# Antibody replacements against a fungal deaminase

The target is 2-iminobutanoate/2-iminopropanoate deaminase from Hypocreales.

Target sequence: MASRTPVFTKDAPAPMGGLLSQGIVANGFVFTSGAIAQDPTTGQVIDGDIEEHTHRCIKNLGAILEAAGSSLNDVIEVTIYMASSEKFARMNEVYKIYWGDVKPARTTVFMSELPPKTLLEMKCVGLVTR

Starting antibody Fv, numbered sequentially along each chain: VH: QVQLQQSGPELVRPGASVKMSCKASGYTFTDYFIHWVKQRPGQALEWIGMIFPFNGYTTLNQKFRGKATLNVDKSSNTAYMQLSSLTSEDSAVYYCARLGLSDQYWGQGTTLTVSS VL: DIQMTQSPASLSASVGETVTITCRASENILKYVTWYQQKQGKSPQLLVYNSKKLGEGVPSRFSGSGSGTQFSLKINSLQPEDFGGYFCQHDLYAVTTFGGGTKLEVK

The two are predicted to dock like this:
């Protein structure tokens, strides 16, 4: 019987308004919700520019993955949402720090609007290995 | 309160090396890039480079490759810049900074004097 | 690297005058210009970011404008505290550069 297991960790931002899970585990995969550059302790979007926001998004995803028995090294697909293409090159300079020889599949979408103060949002799918 | 506290003035001879520090407080050190900026007396600011304390990832201005080396010590929340093969052209005030959009924090500067 | 050509290099003006400082980028940098004020012996202070957004606590007599390759900082009705150095900076790419600066002096 197929099952869906919600993921929760206090090391990632709390789910907005109880409307979603941080992630769902099913069939050996973890599917994360969209992560923005929220500080998991305060719930506020951090200061900084695209570099710091990229790092914070990936760190938040990493916390969800670890709670699911996965890791950033187990990621197979990343989706990135940006408000514009203008800082795409700067985002990529930070993104490339996190993946080495085997890089996840990736899609980037440039869209008209993101939540207030948000520069990007990211989600991923990872393999549950533990 | 975010603060960047830089090391004191340096007086050094040509050909030597110097290492200056920038101690961060009031925020999570590993979450923000630290920038380094040079300013000679009466002249414009020059961007030297930036370092990501999370893993030491560094981007340098091409002009400073071979001149400046950036490092961090995560246990002490301190960024370092080393300048090598000093000449009189290296006499300047050096700033460290956190350069977000509207959230900018500058150290007080370290004055370097290179004199025979 | 993107070059930022700032003009004029120096400017004399009287209290109450309106002045304009310009920066030209060597290539299209969209809106990504930051303006700083620097008093002698002090670190730079943010005035304007993203071409025209005022930093916190910056008086409304300061305004920024421009996009693409041409940018301006305007100071309406100069006050005694406005004399000093002014710099532009681009921040479209990770490698950033500053303009040559403008020294604003009392006439």
């Amino acid at each position: 019987m197929a099952s869906r297991t919600p993921v929760f960790t206090k090391d990632a931002p709390a789910p907005m308004g109880g409307l979603l899970s941080q992630g769902i585990v099913a069939n050996g995969f973890v599917f994360t919700s969209g992560a923005i550059a929220q500080d998991p302790t305060t719930g506020q979007v951090i200061d900084g520019d695209i570099e710091e926001h990229t790092h914070r998004c990936i760190k938040n995803l990493g916390a969800i993955l670890e709670a699911a028995g996965s890791s950033l090294n187990d990621v197979i697909e990343v989706t990135i949402y940006m408000a514009s293409s203008e800082k795409f090159a700067r985002m990529n300079e930070v993104y490339k720090i996190y993946w080495g020889d085997v890089k996840p599949a990736r899609t980037t979408v440039f869209m008209s609007e993101l939540p207030p103060k948000t520069l990007l949002e990211m989600k991923c799918v990872g393999l549950v290995t533990r | 309160q975010v603060q960047l506290q830089q090391s004191g003035p340096e007086l050094v001879r040509p050909g030597a090396s110097v290492k200056m520090s920038c101690k961060a407080s009031g925020y999570t050190f590993t979450d923000y890039f630290i920038h380094w900026v040079k300013q000679r007396p009466g002249q414009a600011l020059e961007w030297i480079g930036m370092i990501f304390p999370f893993n030491g990832y560094t981007t340098l201005n091409q002009k400073f490759r071979g001149k400046a080396t950036l490092n961090v010590d995560k246990s002490s929340n301190t960024a370092y810049m080393q300048l090598s093969s000093l000449t009189s052209e290296d006499s300047a005030v050096y700033y460290c900074a956190r350069l977000g959009l509207s959230d900018q924090y500058w150290g007080q500067g370290t004055t370097l004097t290179v004199s025979s | 690297d993107i070059q930022m050509t700032q003009s004029p290099a120096s400017l004399s003006a009287s209290v109450g005058e309106t002045v304009t400082i310009t920066c030209r980028a060597s290539e299209n940098i969209l809106k990504y210009v930051t303006w700083y004020q620097q008093k002698q012996g002090k670190s730079p202070q943010l005035l304007v970011y993203n071409s025209k957004k005022l930093g916190e606590g910056v008086p409304s007599r300061f305004s920024g404008s421009g996009s693409g390759t041409q940018f301006s900082l305007k100071i309406n009705s100069l006050q005694p505290e406005d004399f000093g150095g002014y710099f532009c900076q681009h921040d479209l790419y990770a490698v950033t550069t500053f303009g040559g600066g403008t020294k604003l002096e009392v006439k």

Every structure and binding outcome here comes from a computational prediction, not from measurement.

## The contacts around target Glu86 and His55

What do light-chain Tyr32Phe and Gly55Ala do to the starting design, our first baseline?

Result: Predicted binding is greatly reduced. Light-chain Tyr32 rests against target Glu86 and Lys87 and hydrogen-bonds to Glu86, while Gly55 makes no steady contact. Losing the tyrosine hydroxyl is a plausible cause, but the mutant cannot be placed reliably.

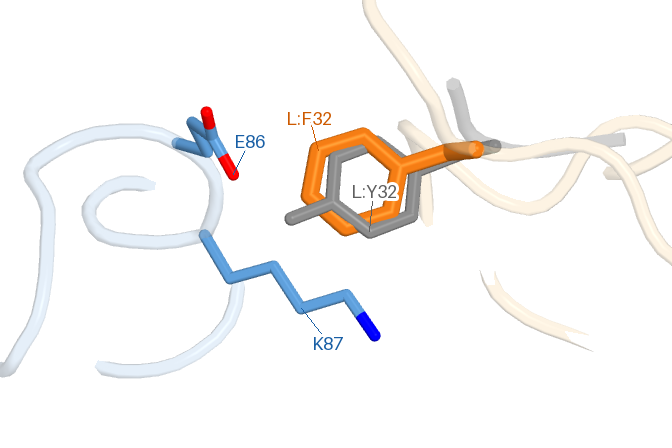
Light-chain Tyr32Phe beside target Glu86 and Lys87, with the old side chain gray, the new one orange and target residues blue. Each close-up shows one of several predicted models, with close polar atoms joined by dashes; some don't hold up in repeat predictions, and the text doesn't count them.

How does heavy-chain Phe52Ile fare with light-chain Leu30Trp and Leu92Phe?

Result: The mutant ranks far worse. Both new light-chain rings lie against target Glu86, but heavy-chain Ile52 gives up phenylalanine's contact with target His55. Heavy-chain Asp31 also loses that histidine, suggesting a disturbance across this patch.

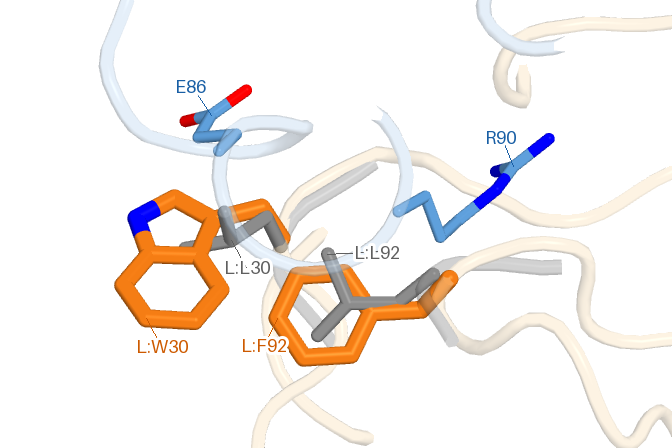
Light-chain Leu92Phe and Leu30Trp near target Glu86 and Arg90.

What happens with heavy-chain Asp31Leu and Arg98Gly?

Result: Predicted affinity falls sharply. Heavy-chain Asp31 hydrogen-bonds to target His55 and forms salt bridges with Arg56 and Lys59, none of which leucine can do. Heavy-chain Arg98 only grazes target Asp47, although glycine might loosen its loop. The mutant's position is uncertain.

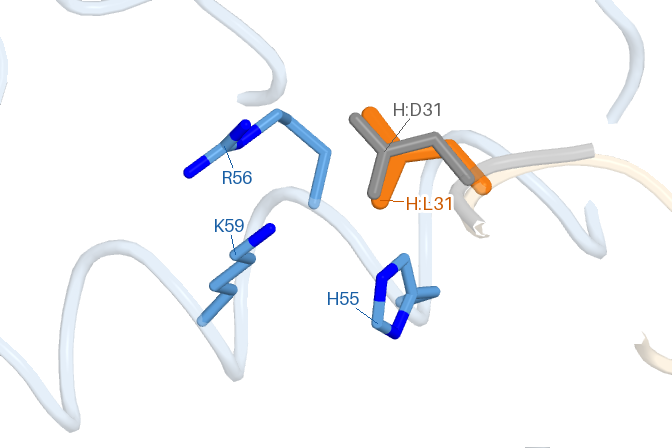
Heavy-chain Asp31Leu, overlaid on the baseline pose, with target His55, Arg56 and Lys59.

What about heavy-chain Phe33Asn with light-chain Ala94Gln?

Result: By the model, this mutant is much less likely to bind. Heavy-chain Phe33 lies against target Glu51 and Val94. Asparagine keeps the backbone hydrogen bond to target Glu52 and adds another, which may not repay the lost ring contacts. Light-chain position 94 stays peripheral.

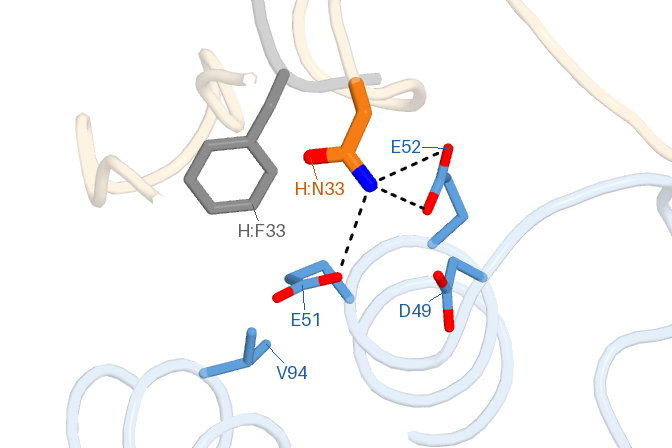
Heavy-chain Phe33Asn among target Glu51, Glu52 and Val94.

How do heavy-chain Phe52Val and light-chain Leu30Tyr compare with the baseline?

Result: They are predicted to destabilize the complex severely. Valine may be too short to replace phenylalanine against target His55, and tyrosine adds bulk where leucine meets target Glu86. Without a dependable modelled complex, both explanations remain guesses.

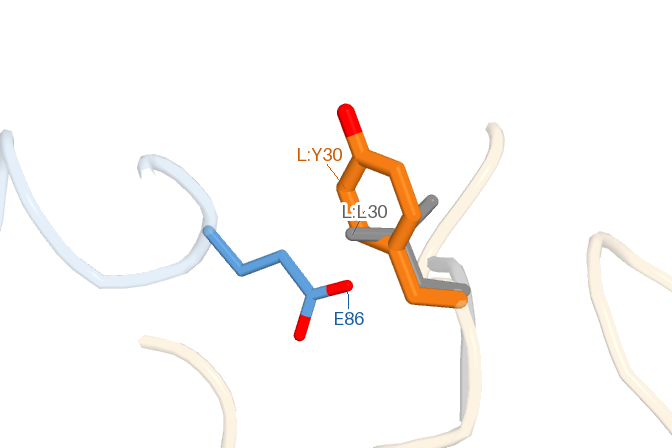
Light-chain Leu30Tyr, overlaid on the baseline pose, beside target Glu86.

## The heavy-chain H2 and H3 loops

What comes of heavy-chain Phe54Tyr and light-chain Ala94Ser?

Result: Predicted binding is improved, and both replacements enter the baseline. Heavy-chain Tyr54 meets target His55 and Tyr98 just as phenylalanine does. Light-chain Ser94 still brushes target Glu51 and Arg90, and now Glu93 too. Each adds a hydroxyl, but the contacts do not explain the gain.

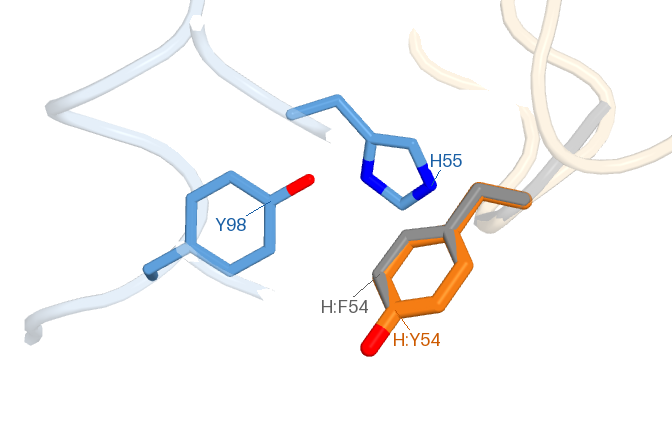
Heavy-chain Phe54Tyr with target His55 and Tyr98.

What if heavy-chain Leu99Phe and Leu101Phe accompany light-chain Ser94Ala?

Result: The mutant ranks worse. Heavy-chain position 101 trades a backbone hydrogen bond with target Gly48 and contact with Asp49 for contacts with Asp47 and Lys117. Heavy-chain Phe99 hardly reaches the target, and light-chain Ala94 meets target Arg90. The added rings may shift H3 unfavorably, though the reversion could also matter.

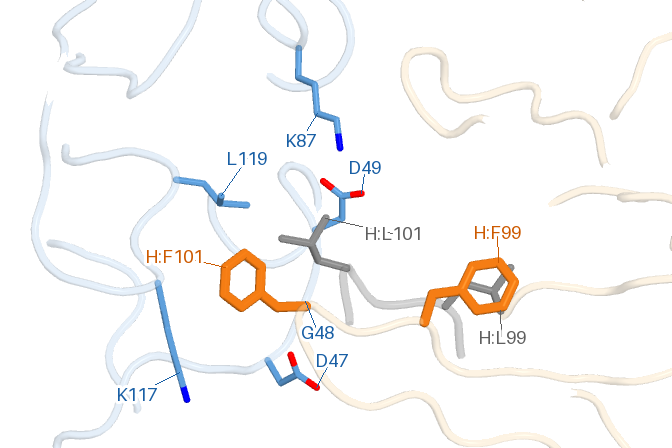
Heavy-chain Leu101Phe and Leu99Phe near target Asp47, Gly48, Asp49 and Lys117.

How does the interface respond to heavy-chain Gly100Ser and Tyr105His?

Result: Predicted affinity falls steeply. Serine presses against target Gly48, which glycine only skims, and histidine loses tyrosine's faint contact with target Asp47. These small changes explain little, although the loop may need glycine's flexibility.

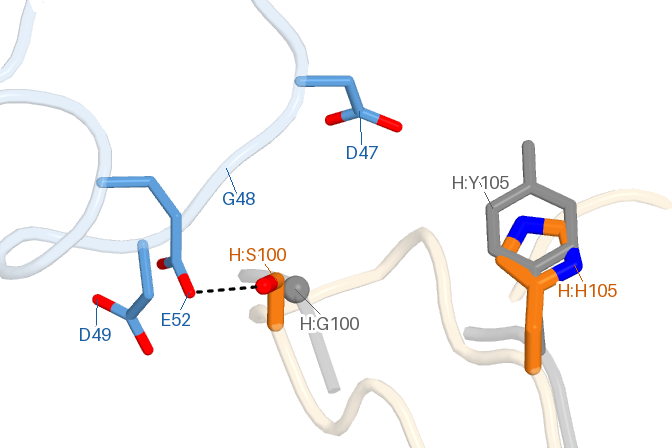
Heavy-chain Gly100Ser and Tyr105His near target Asp47, Gly48 and Asp49.

Where do heavy-chain Asn55Tyr and light-chain Leu30Arg lead?

Result: The mutant ranks far worse. Heavy-chain Asn55 lightly touches target Ile97, and light-chain Leu30 sits against target Glu86. Arginine looks like a natural partner for that glutamate, but the model finds no convincing arrangement, leaving the cause open.

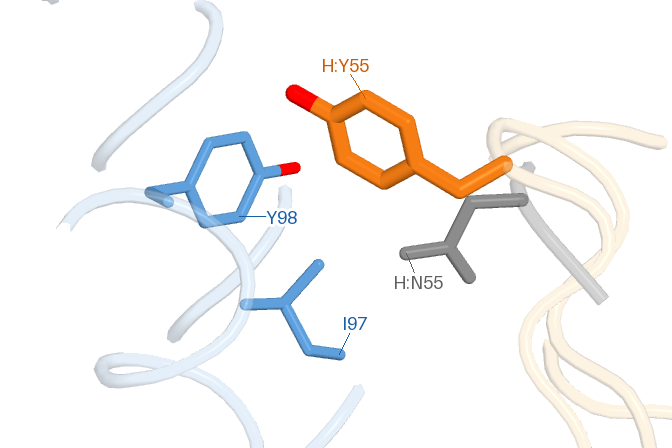
Heavy-chain Asn55Tyr beside target Ile97 and Tyr98.

## Around target Glu51 and Glu52

What follows from heavy-chain Phe33Arg and light-chain Tyr93Asp?

Result: Predicted affinity rises, and this pair joins the baseline. Heavy-chain Arg33 loses the ring's contact with target Val94 but keeps the backbone bond to Glu52 and forms salt bridges with both Glu51 and Glu52. That pairing probably outweighs repulsion from target Arg90. Light-chain position 93 only grazes Arg90 before and after, but a contribution cannot be excluded.

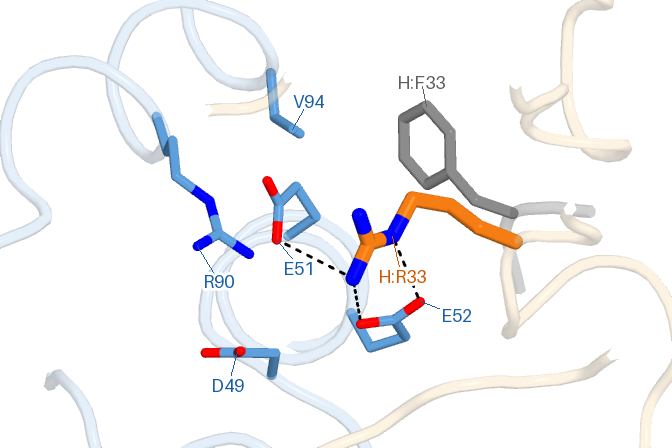
Heavy-chain Phe33Arg among target Glu51, Glu52, Arg90 and Val94.

What do heavy-chain Phe52Lys and Leu101Val do?

Result: Predicted binding is drastically reduced. In the baseline, the phenylalanine lies against target Glu51 and His55, and the leucine against target Asp49. Lysine offers a charge for Glu51 but lacks a flat face, and valine has less reach. Poorer packing is possible, though the mutant has no reliable placement.

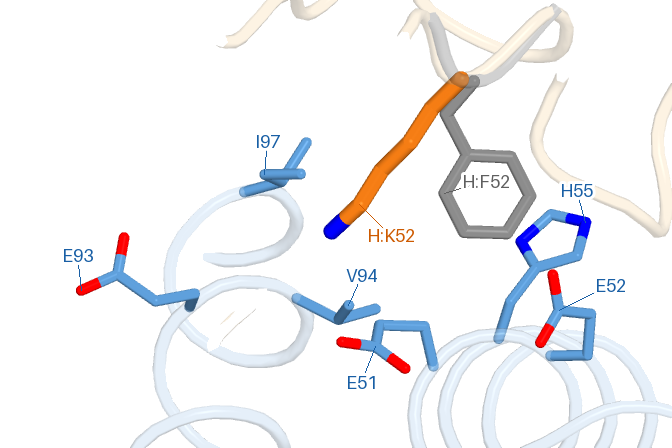
Heavy-chain Phe52Lys, overlaid on the baseline pose, near target Glu51, His55 and Val94.

And heavy-chain Phe52Leu and Gly100Ala with light-chain Asp93Phe?

Result: By the model, binding is far less likely. Leucine removes the ring beside target Glu51 and His55, alanine adds a methyl near target Gly48, and phenylalanine removes a charge near target Arg90. Any of these could matter, and the model settles on no clear complex.

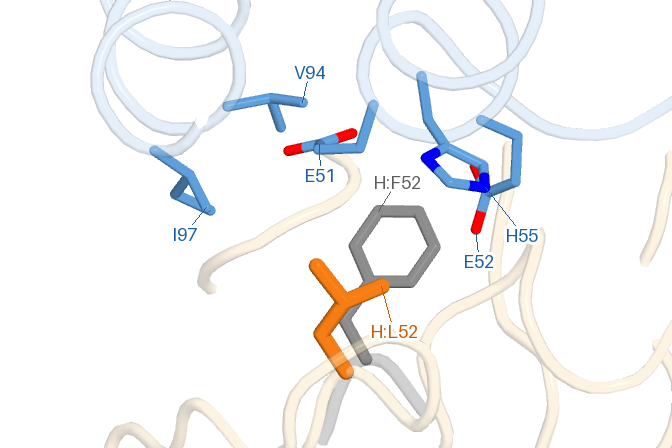
Heavy-chain Phe52Leu, overlaid on the baseline pose, near target Glu51, His55 and Val94.

## The target's Asp47 loop

How do heavy-chain Tyr32Asn and Leu101Lys fare with light-chain Asp93Glu?

Result: They are predicted to destabilize the complex. Heavy-chain Asn32 keeps contact with target Glu52 but loses Asp47 and Gly48. Heavy-chain Lys101 leaves target Asp49 and hydrogen-bonds to Asp47 and Gly48 without forming a salt bridge, while heavy-chain Arg98 loses its bridge to Asp47. Light-chain Glu93 remains marginal. The losses seem to outweigh the new bonds.

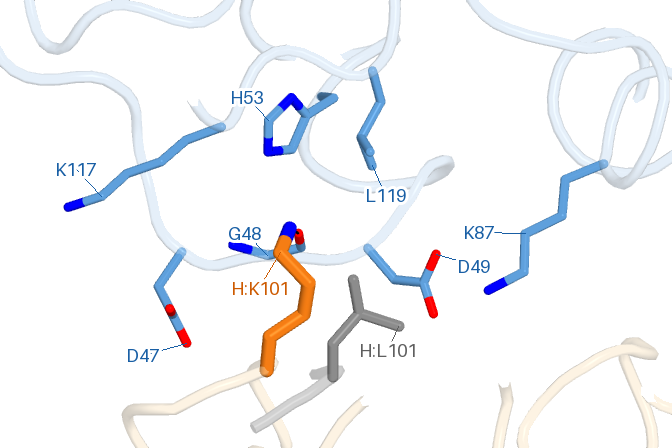
Heavy-chain Leu101Lys near target Asp47, Gly48, Asp49 and Lys117.

What happens with heavy-chain Asp103Ser and Gln104Ser plus light-chain Ser51Ala?

Result: The trio is predicted to stabilize the complex and enters the baseline. Heavy-chain Asp103 bonds to the backbone of target Gly48 but holds a negative charge beside Asp47. Serine hydrogen-bonds to Asp47 instead. Relief of repulsion is the likeliest explanation, though the other two replacements, which make no steady contact, could act indirectly.

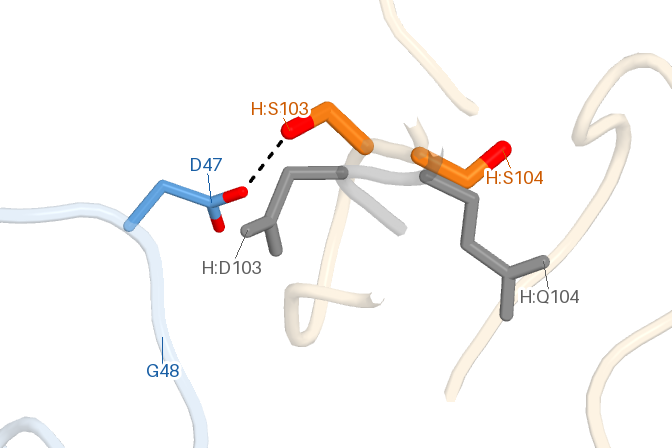
Heavy-chain Asp103Ser and Gln104Ser with target Asp47 and Gly48.

## The patch from target His55 to Ile97

What about heavy-chain Phe52Gly with light-chain Leu30Gln?

Result: Predicted affinity falls. Glutamine adds a hydrogen bond to target Glu86, but glycine abandons the ring's contacts with target His55 and Val94. Heavy-chain Asp31 also loses His55, as in the Phe52Ile mutant, so the ring may help organize its neighbors.

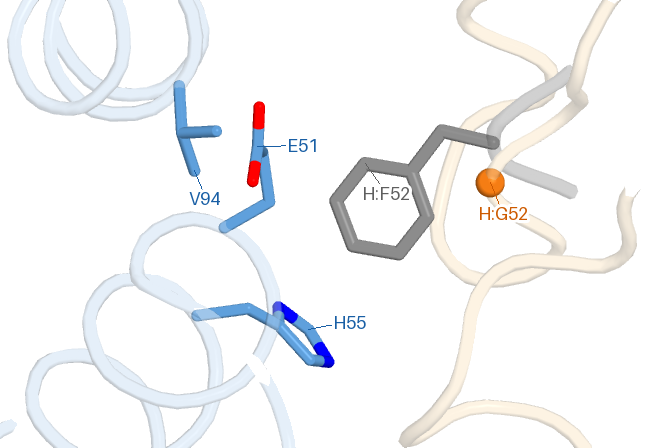
Heavy-chain Phe52Gly with target Glu51, His55 and Val94.

How do heavy-chain Tyr54His and Tyr57Leu compare with the baseline?

Result: Predicted binding is essentially unchanged, and neither replacement is kept. Histidine stays against target His55 and Tyr98, gaining a hydrogen bond to Tyr98 but losing Ile97. Leucine meets target Ile97 where tyrosine meets Glu93. These exchanges may roughly cancel.

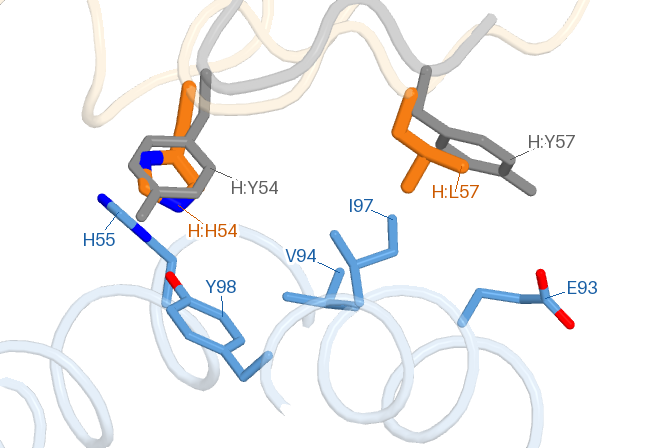
Heavy-chain Tyr54His and Tyr57Leu near target His55, Glu93, Ile97 and Tyr98.

## The whole interface

The best design carries heavy-chain Phe33Arg, Phe54Tyr, Asp103Ser and Gln104Ser with light-chain Ser51Ala, Tyr93Asp and Ala94Ser. It ranks far better than the start, and its interface is predicted with confidence.

Final sequence: VH: QVQLQQSGPELVRPGASVKMSCKASGYTFTDYRIHWVKQRPGQALEWIGMIFPYNGYTTLNQKFRGKATLNVDKSSNTAYMQLSSLTSEDSAVYYCARLGLSSSYWGQGTTLTVSS VL: DIQMTQSPASLSASVGETVTITCRASENILKYVTWYQQKQGKSPQLLVYNAKKLGEGVPSRFSGSGSGTQFSLKINSLQPEDFGGYFCQHDLDSVTTFGGGTKLEVK

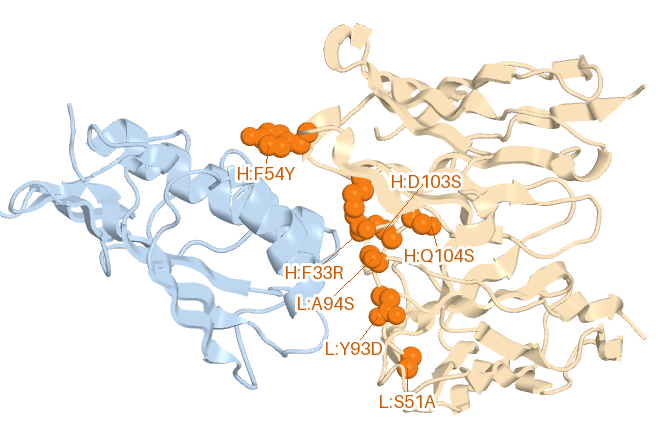
The final complex, with the target pale blue, the binder pale orange and side chains that differ from the start as orange spheres.

The predictions favor matching the target's charge patch by patch. On the heavy chain, that means aspartate at 31 for target Arg56 and Lys59, arginine at 33 for target Glu51 and Glu52, and neutral serines at 102 and 103 to hydrogen-bond with target Asp47.

They also favor rings around target His55: phenylalanine at heavy-chain 52 and tyrosine at 54, where histidine appears tolerable too. On the light chain, they favor keeping Leu30 and the hydrogen-bonding Tyr32 against target Glu86.

The model argues against an acid beside target Asp47 and against replacing heavy-chain Phe52, Gly100 or Leu101. Every mutant altering one of those three ranks worse, although each carries other replacements, so no single position's effect is isolated.